# Fitting a nanobody to the helices of Fumarase D

The site on Fumarase D poses a problem of mixed chemistry. Leucines and tyrosines lie among glutamates, lysine and arginine on a largely helical surface, so a binder has to cover greasy patches without leaving nearby charges buried and unpaired.

Target sequence: MDYEEAAQLRYQEMCRIVGDVVFAMVAEGHETKRVAIADVIRTEISKGLDKWDADQIQVMELAVKLLEE

Starting design, a 126-residue nanobody: QVQLVESGGGLVQAGGSLRLSCAASGNIRIPLLVGWYRQTPGSQRELVATIIPDSSSSAGNTNYVDSVKGRFTISGDNAKNTVYLQMSSLKPEDTAVYYCNLETFSSSSRRLYNYWGQGTQVTVSS

Co-folded model of the target and the binder:
Amino acid sequence: MDYEEAAQLRYQEMCRIVGDVVFAMVAEGHETKRVAIADVIRTEISKGLDKWDADQIQVMELAVKLLEE
Amino acid sequence: QVQLVESGGGLVQAGGSLRLSCAASGNIRIPLLVGWYRQTPGSQRELVATIIPDSSSSAGNTNYVDSVKGRFTISGDNAKNTVYLQMSSLKPEDTAVYYCNLETFSSSSRRLYNYWGQGTQVTVSS
């Protein structure tokens, strides 16, 4: 896999995570402002290596970073 | 345009140390991920370490390939737009050209872009 394809896959996974969170929040009647979305993702990050591998945590951290730009 | 300049490579005896620097300049919109890669002739560039610049989080802000864990440390100085790779306990198999990579987000194209430096040679003699 070349480096540009790896970057594309990383971005797609960032989008998938955000999309999953937004749909779950909408289904529960929550506001979906970017800070609220980032906070949900931070809760998942806090579950650590018990739930996520290091690559998944990195992608989640990148999603939070982009949401709060 | 974004420019990356690596420095700090050289010849060192096994067991020695080097610190590589990667200085970034130009229109760096949204930096997401900075990485060090290394390459030997006939092979693809392999990942060595990554850092998420400007992150204060301890989990997931740095990652390392197993072969360098405990020996290499990636760090950043955001005021200088510079990322470092501190290499310790160097082995002959660490001999390679080391490249810096910056991954940025472009909002207009909605994609990530990678920028590369020219590389710096690290040679570890036995």

Residues are numbered sequentially along each chain, with no antibody numbering scheme. All structures and mutational effects here are computed, and none is measured. Each mutant is built from the best design so far, called the reference, and compared with it. Every mutation is in the binder.

## Pro53 to Gly, Leu112 to Lys

Q: Do glycine in place of Pro53 and lysine in place of Leu112 leave the target bound more firmly?

A: No, much less firmly, the prediction says, and no reliable pose emerges. In the reference, Pro53 in CDR2 hydrogen-bonds through its backbone to the target's Lys65, and Leu112 in CDR3 rests on the target's Ala7 and Tyr11. Glycine may loosen its loop, and lysine brings charge to a nonpolar patch. Either could be responsible.

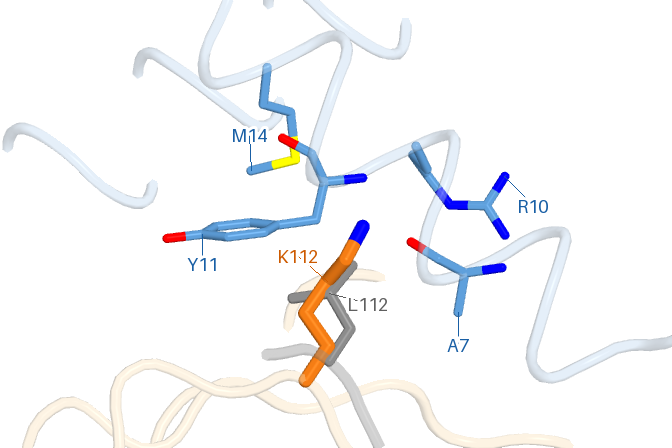
Lysine in place of Leu112, overlaid on the earlier pose, with the old side chain gray, the new one orange and the target's Ala7, Arg10, Tyr11 and Met14 blue. Each close-up shows one of several predicted models, with close polar atoms joined by dashes; some don't hold up in repeat predictions, and the text doesn't count them.

## Pro31 to Ala, Leu112 to Phe

Q: How would alanine in place of Pro31 and phenylalanine in place of Leu112 change engagement with the target?

A: They weaken predicted engagement greatly, leaving the pose uncertain. Pro31 in CDR1 also offers a backbone hydrogen bond to the target's Lys65, and its ring may hold that backbone in position. Phenylalanine keeps position 112 hydrophobic but may be too bulky there.

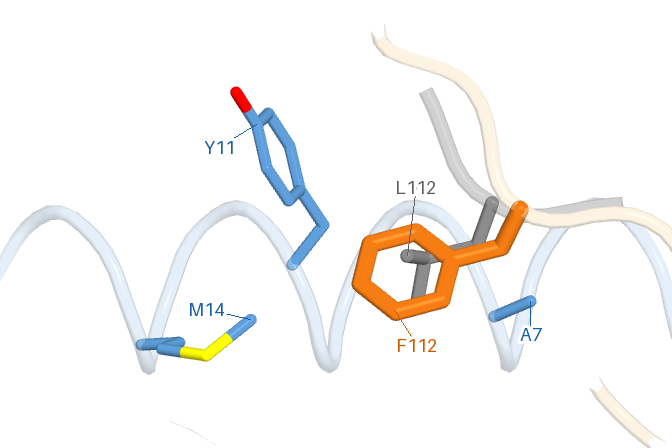
Phenylalanine in place of Leu112, with the target's Ala7, Tyr11 and Met14.

## Asp54 to Ser

Q: Is serine in place of Asp54 expected to enhance or reduce affinity?

A: It is expected to do neither, so the reference stays. Both residues only graze the target's Lys65, which suggests that this CDR2 charge contributes little. The binder's Ser57 loses its hydrogen bond to the target's Glu61 at no evident cost.

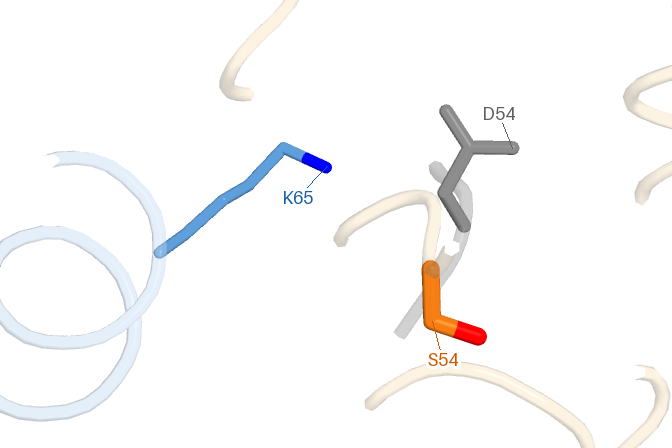
Serine in place of Asp54, with the target's Lys65.

## Thr50 to Ser, Asn114 to Arg

Q: Are serine in place of Thr50 and arginine in place of Asn114 harmful or helpful?

A: Harmful, according to the prediction. Serine keeps the CDR2 hydrogen bond to the target's Gln58. Arginine in CDR3 keeps one to the backbone of the target's Tyr3 and adds packing against Tyr3, Glu4 and Ala7, although the binder's Glu103 leaves Ala7. These contacts do not readily explain the decline.

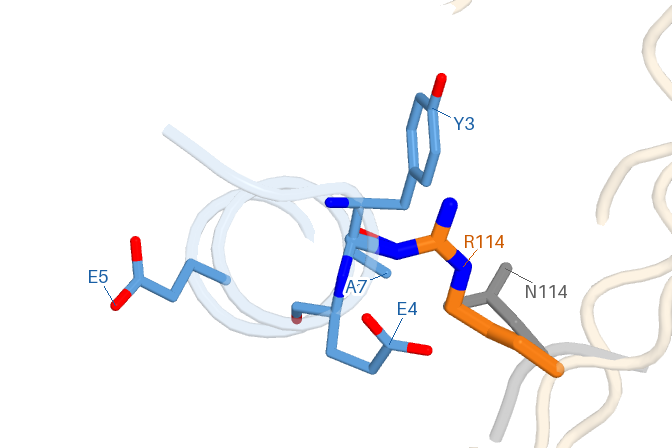
Arginine in place of Asn114, with the target's Tyr3, Glu4, Glu5 and Ala7.

## Ser55 to Tyr

Q: Does tyrosine in place of Ser55 give a firmer hold on the target?

A: Yes, the predicted hold is firmer, and this mutant becomes the reference. Serine at this CDR2 position makes no lasting contact. Tyrosine hydrogen-bonds to the target's Glu61 and lies against Glu61 and Lys65. It probably suits this spot because its ring can cover the carbon stems of charged side chains while its hydroxyl satisfies a carboxylate.

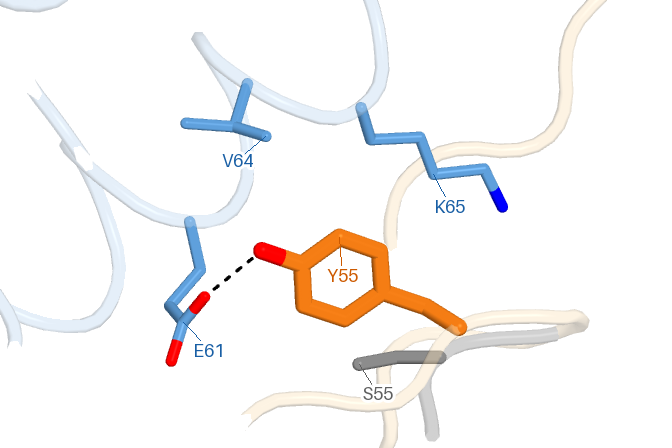
Tyrosine in place of Ser55, with the target's Glu61, Val64 and Lys65.

## Ile52 to Lys, Pro53 to Thr

Q: What would lysine in place of Ile52 and threonine in place of Pro53 do to engagement?

A: Modelled engagement falls sharply, with no dependable pose. Ile52 in CDR2 sits against the target's Glu61 and Leu62. Lysine might seem a partner for the glutamate, but it would also put charge beside the leucine. Losing the proline may separately disturb the backbone bond to the target's Lys65.

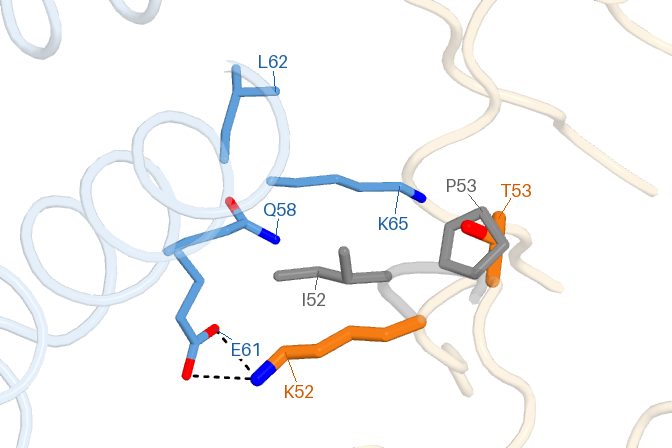
Lysine in place of Ile52 and threonine in place of Pro53, with the target's Gln58, Glu61, Leu62 and Lys65.

## Leu32 to Ile

Q: Should isoleucine in place of Leu32 raise or lower affinity?

A: It is expected to lower it a great deal. Leucine at this CDR1 position touches the target's Lys65, whereas isoleucine settles against Leu62 and Leu66, and the binder's Ile30 loses the target's Glu69. The two isomers are equally large and similarly greasy, so shape is the likely cause: branching next to the backbone may shift the loop.

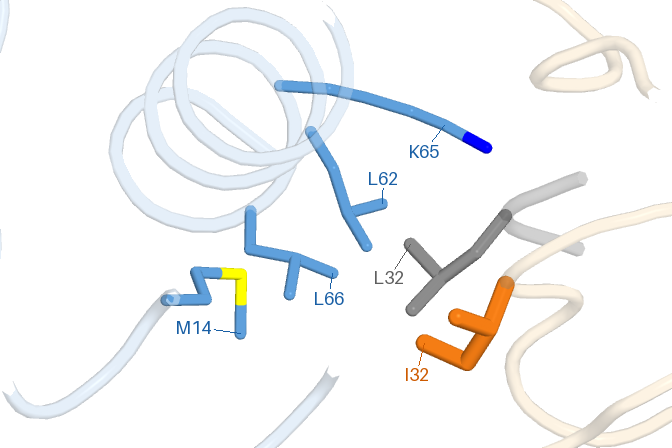
Isoleucine in place of Leu32, with the target's Met14, Leu62, Lys65 and Leu66.

## Tyr55 to Arg

Q: Does arginine in place of Tyr55 help or harm?

A: It appears to harm predicted binding, and tyrosine stays. Arginine still lies along the target's Lys65 and forms a salt bridge with Glu69, but it gives up tyrosine's packing and hydrogen bond at Glu61. The binder's Ser57 loses its bond there too. A salt bridge, probably exposed to water, seems a poor trade for the ring's fit.

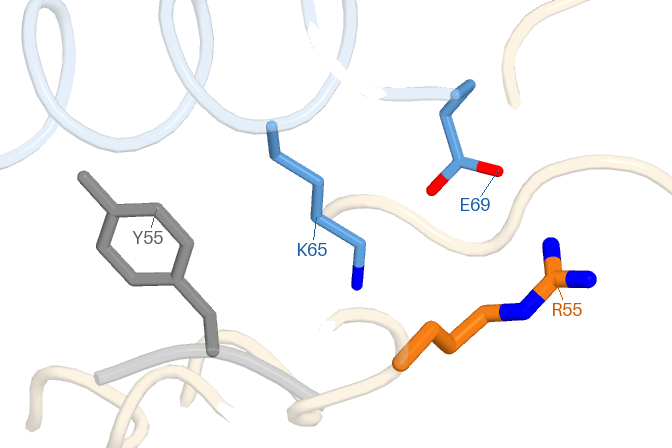
Arginine in place of Tyr55, with the old binder overlaid on the new pose and the target's Lys65 and Glu69 drawn.

## Ile30 to Phe, Leu33 to Pro

Q: With phenylalanine in place of Ile30 and proline in place of Leu33, is the target held more tightly?

A: No, far less tightly in the prediction, which finds no convincing pose. In the reference's CDR1, Ile30 meets the target's Leu66 and Glu69, and Leu33 meets Gln58. The larger ring may crowd its neighbors, or proline may distort the backbone.

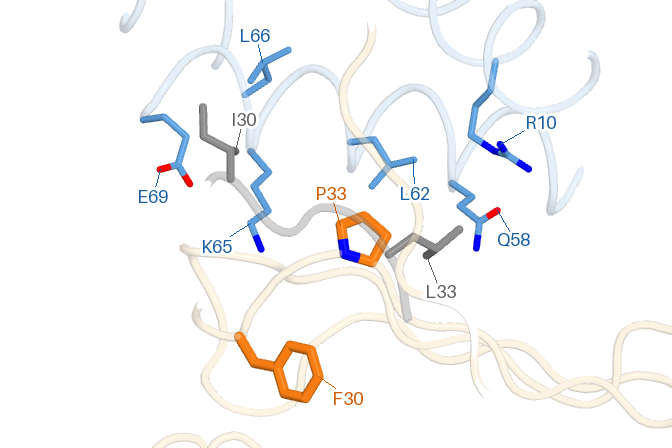
Phenylalanine in place of Ile30 and proline in place of Leu33, overlaid on the earlier pose, with the target's Arg10, Gln58, Leu62, Lys65, Leu66 and Glu69.

## Phe105 to Tyr, Arg111 to Ile

Q: How would tyrosine in place of Phe105 and isoleucine in place of Arg111 alter engagement?

A: These CDR3 mutations weaken computed engagement. Tyrosine keeps phenylalanine's packing against the target's Tyr11 and Leu66 and adds a hydrogen bond to Tyr11. Isoleucine loses arginine's contact with the target's Gln8, and the binder's Leu32 leaves the target's Lys65. Those losses, or the cost of stripping water from the new hydroxyl, may outweigh the added bond.

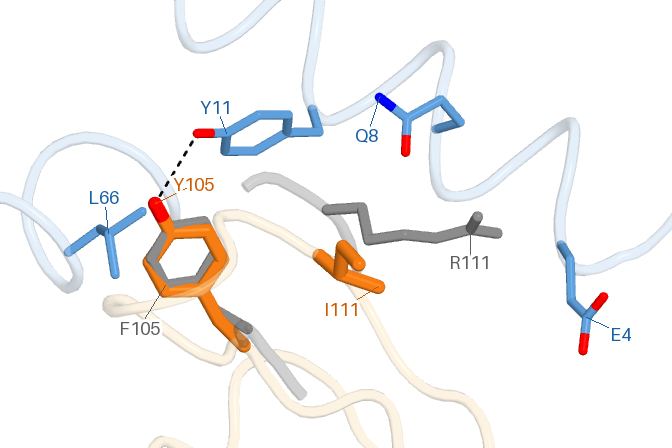
Tyrosine in place of Phe105 and isoleucine in place of Arg111, with the target's Glu4, Gln8, Tyr11 and Leu66.

## Phe105 to Met, Asn114 to Leu

Q: Are methionine in place of Phe105 and leucine in place of Asn114 expected to be affinity-enhancing or affinity-reducing?

A: They are expected to be enhancing, and both enter the reference. Asn114 by now only brushes the target's Tyr3, Glu4 and Ala7, whereas leucine nestles against them. Methionine keeps the target's Tyr11 but drops Leu66, which the binder's Leu32 takes up instead of Lys65. The binder's Leu112 also reaches the target's Gln8.

Arginine at 114 covers the same patch in a less favorable mutant, so uncharged packing may be what matters. Neither mutation is tested alone, however, and neither can take the credit.

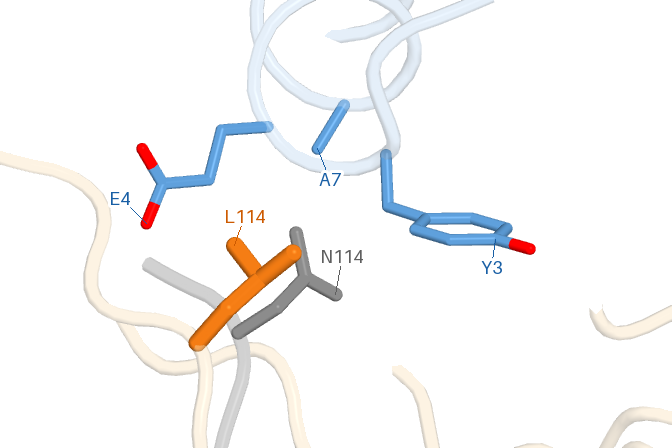
Leucine in place of Asn114, with the target's Tyr3, Glu4 and Ala7.

## Leu32 to Phe, Ile52 to Leu

Q: Are phenylalanine in place of Leu32 and leucine in place of Ile52 a help or a hindrance?

A: A severe hindrance, as modelled. Position 32 moves from the target's Leu66 to Arg10, Met14 and Leu62, while position 52 keeps Glu61 but exchanges Leu62 for Gln58. The binder's Thr50, Pro53 and Tyr55 lose their hydrogen bonds to the target, suggesting that the reshaped packing pushes CDR2 out of alignment.

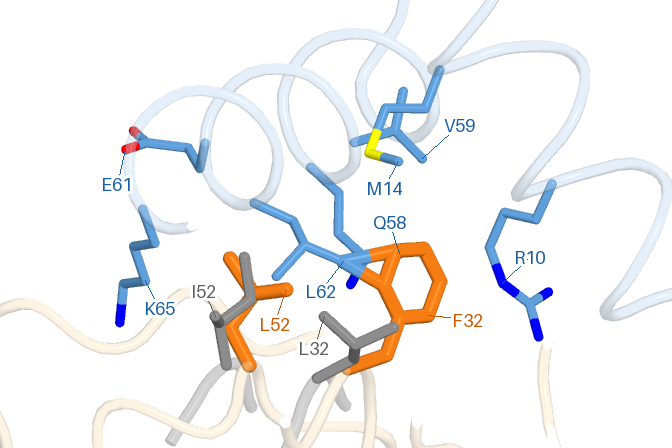
Phenylalanine in place of Leu32 and leucine in place of Ile52, with the target's Arg10, Met14, Gln58, Val59, Glu61, Leu62 and Lys65.

## Leu32 to Val, Arg110 to Gly

Q: Do valine in place of Leu32 and glycine in place of Arg110 secure the target more firmly?

A: No, predicted binding is much weaker. Valine touches the target's Leu62 instead of Leu66, and the binder's Leu33 loses the target's Gln58. In CDR3, Arg110 has no stable contact, and glycine only skims the target's Tyr11. Valine branches like isoleucine and may misfit similarly, though glycine could also loosen its loop.

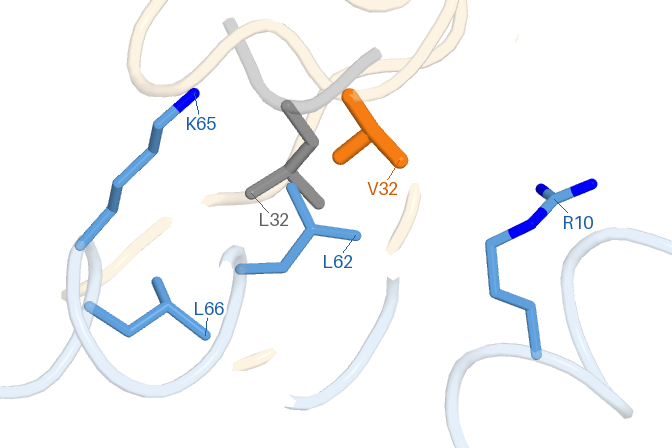
Valine in place of Leu32, with the target's Arg10, Leu62, Lys65 and Leu66.

## Asp54 to Glu, Ser58 to Pro

Q: How would glutamate in place of Asp54 and proline in place of Ser58 affect engagement?

A: They strengthen predicted engagement, and both are carried forward. The contacts do not show why. Glutamate, like aspartate, only grazes the target's Lys65, and neither residue at binder position 58 makes a lasting contact. Proline might stiffen CDR2 in a useful shape, but the two effects cannot be separated.

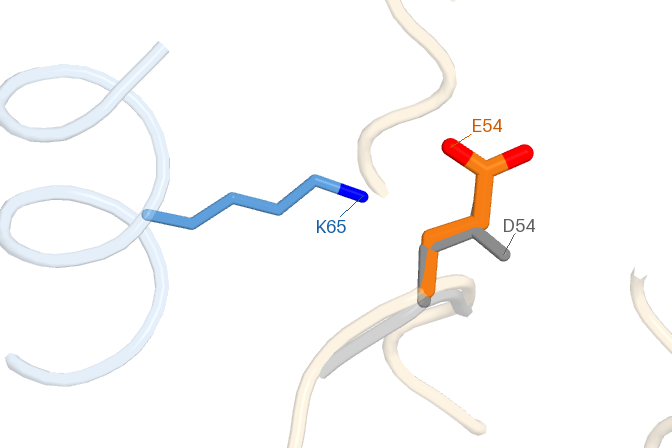
Glutamate in place of Asp54, with the target's Lys65.

## Ile52 to Gln

Q: Is glutamine in place of Ile52 expected to increase or decrease affinity?

A: A large decrease is expected, and no trustworthy pose remains. Isoleucine's compact hydrocarbon, set against the target's Glu61 and Leu62, gives way to a flexible, polar side chain. This single mutation shows that the position matters in its own right. Given the leucine mutant too, both shape and hydrophobicity probably count.

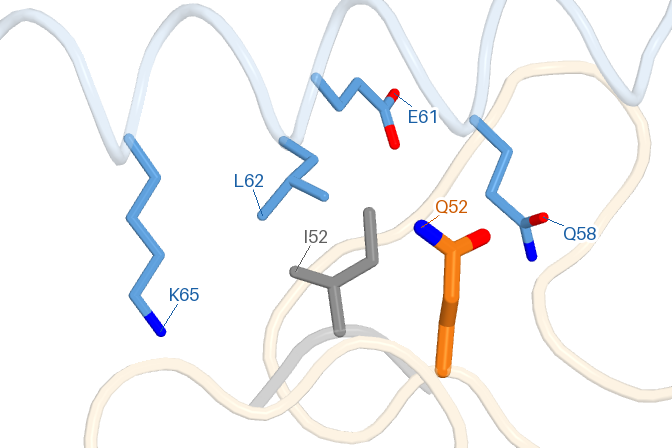
Glutamine in place of Ile52, with the target's Gln58, Glu61, Leu62 and Lys65.

## Leu33 to Phe, Pro53 to Ile

Q: Do phenylalanine in place of Leu33 and isoleucine in place of Pro53 hurt or help?

A: They hurt predicted binding badly, and the pose is unresolved. Phenylalanine may overfill leucine's space beside the target's Gln58. Isoleucine lacks the ring that may aim the backbone at the target's Lys65. Every Pro53 replacement fares poorly, but each comes with a second mutation.

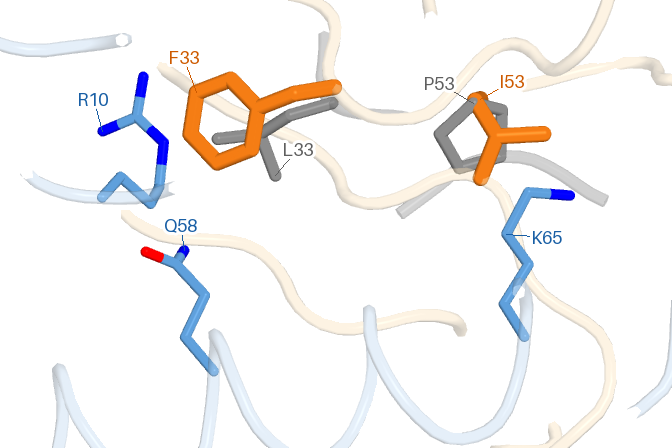
Phenylalanine in place of Leu33 and isoleucine in place of Pro53, with the target's Arg10, Gln58 and Lys65.

## Glu103 to Leu, Leu112 to Phe

Q: Do leucine in place of Glu103 and phenylalanine in place of Leu112 tighten the grip on the target?

A: No, the computed grip is far weaker, with no credible pose. Leucine cannot reproduce the salt bridge between Glu103 in CDR3 and the target's Arg10. Phenylalanine may also crowd the target's Ala7, Gln8 and Tyr11, where Leu112 sits. Either could account for the result.

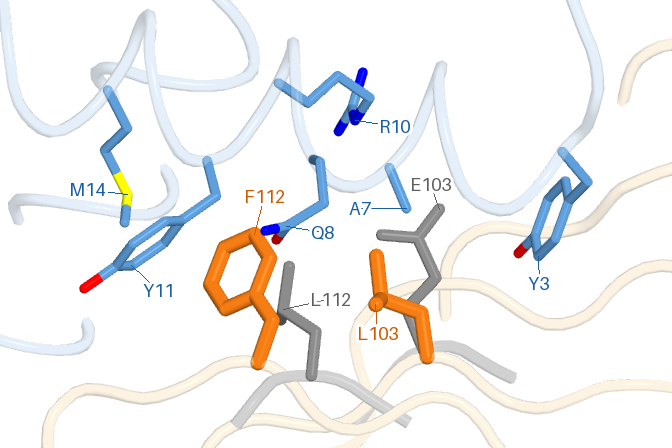
Leucine in place of Glu103 and phenylalanine in place of Leu112, with the target's Tyr3, Ala7, Gln8, Arg10, Tyr11 and Met14.

## The resulting design

The best design overall carries glutamate in place of Asp54, tyrosine in place of Ser55, proline in place of Ser58, methionine in place of Phe105 and leucine in place of Asn114. It is predicted to bind far better than the starting design, with a confidently modelled interface.

Final sequence: QVQLVESGGGLVQAGGSLRLSCAASGNIRIPLLVGWYRQTPGSQRELVATIIPEYSSPAGNTNYVDSVKGRFTISGDNAKNTVYLQMSSLKPEDTAVYYCNLETMSSSSRRLYLYWGQGTQVTVSS

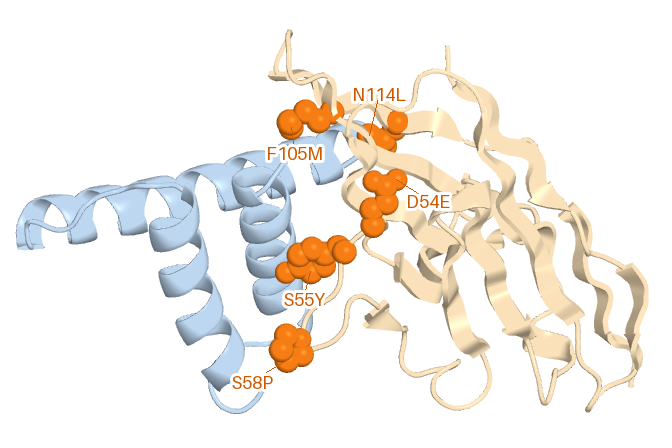
The whole final complex, with the target pale blue, the binder pale orange and the side chains that differ from the start as orange spheres.

## What this target wants from a binder

Along the target's N-terminal helix, the predictions favor mostly nonpolar cover. The binder's Leu112 and Leu114 span the target's Tyr3, Glu4, Ala7, Gln8 and Tyr11, and Met105 touches Tyr11 and, in the final model, Leu66. Framework residues Tyr37, Arg45 and Trp116 surround the target's Tyr3, while the binder's Glu103 supplies an acidic partner for Arg10.

Along the target's C-terminal stretch, they favor closely fitted aliphatic side chains at binder positions 30, 32, 33 and 52, with the clearest evidence for Leu32 and Ile52. The binder's Thr50 bonds to the target's Gln58, and the backbones of Pro31 and Pro53 bond to Lys65. Tyrosine at 55, offering a ring and a hydroxyl to the target's Glu61, is the one gain traceable to a single mutation. The binder's Glu54 and Pro58 are favored as a pair.

The predictions argue against reshaping Leu32, making position 52 polar or trading Tyr55 for arginine. Less certainly, because the evidence comes from double mutants, they discourage removing Pro31, Pro53 or Glu103, or putting bulk or charge at 112. Extra contacts alone do not make a better design here, and the predictions favor those that leave the surrounding fit intact.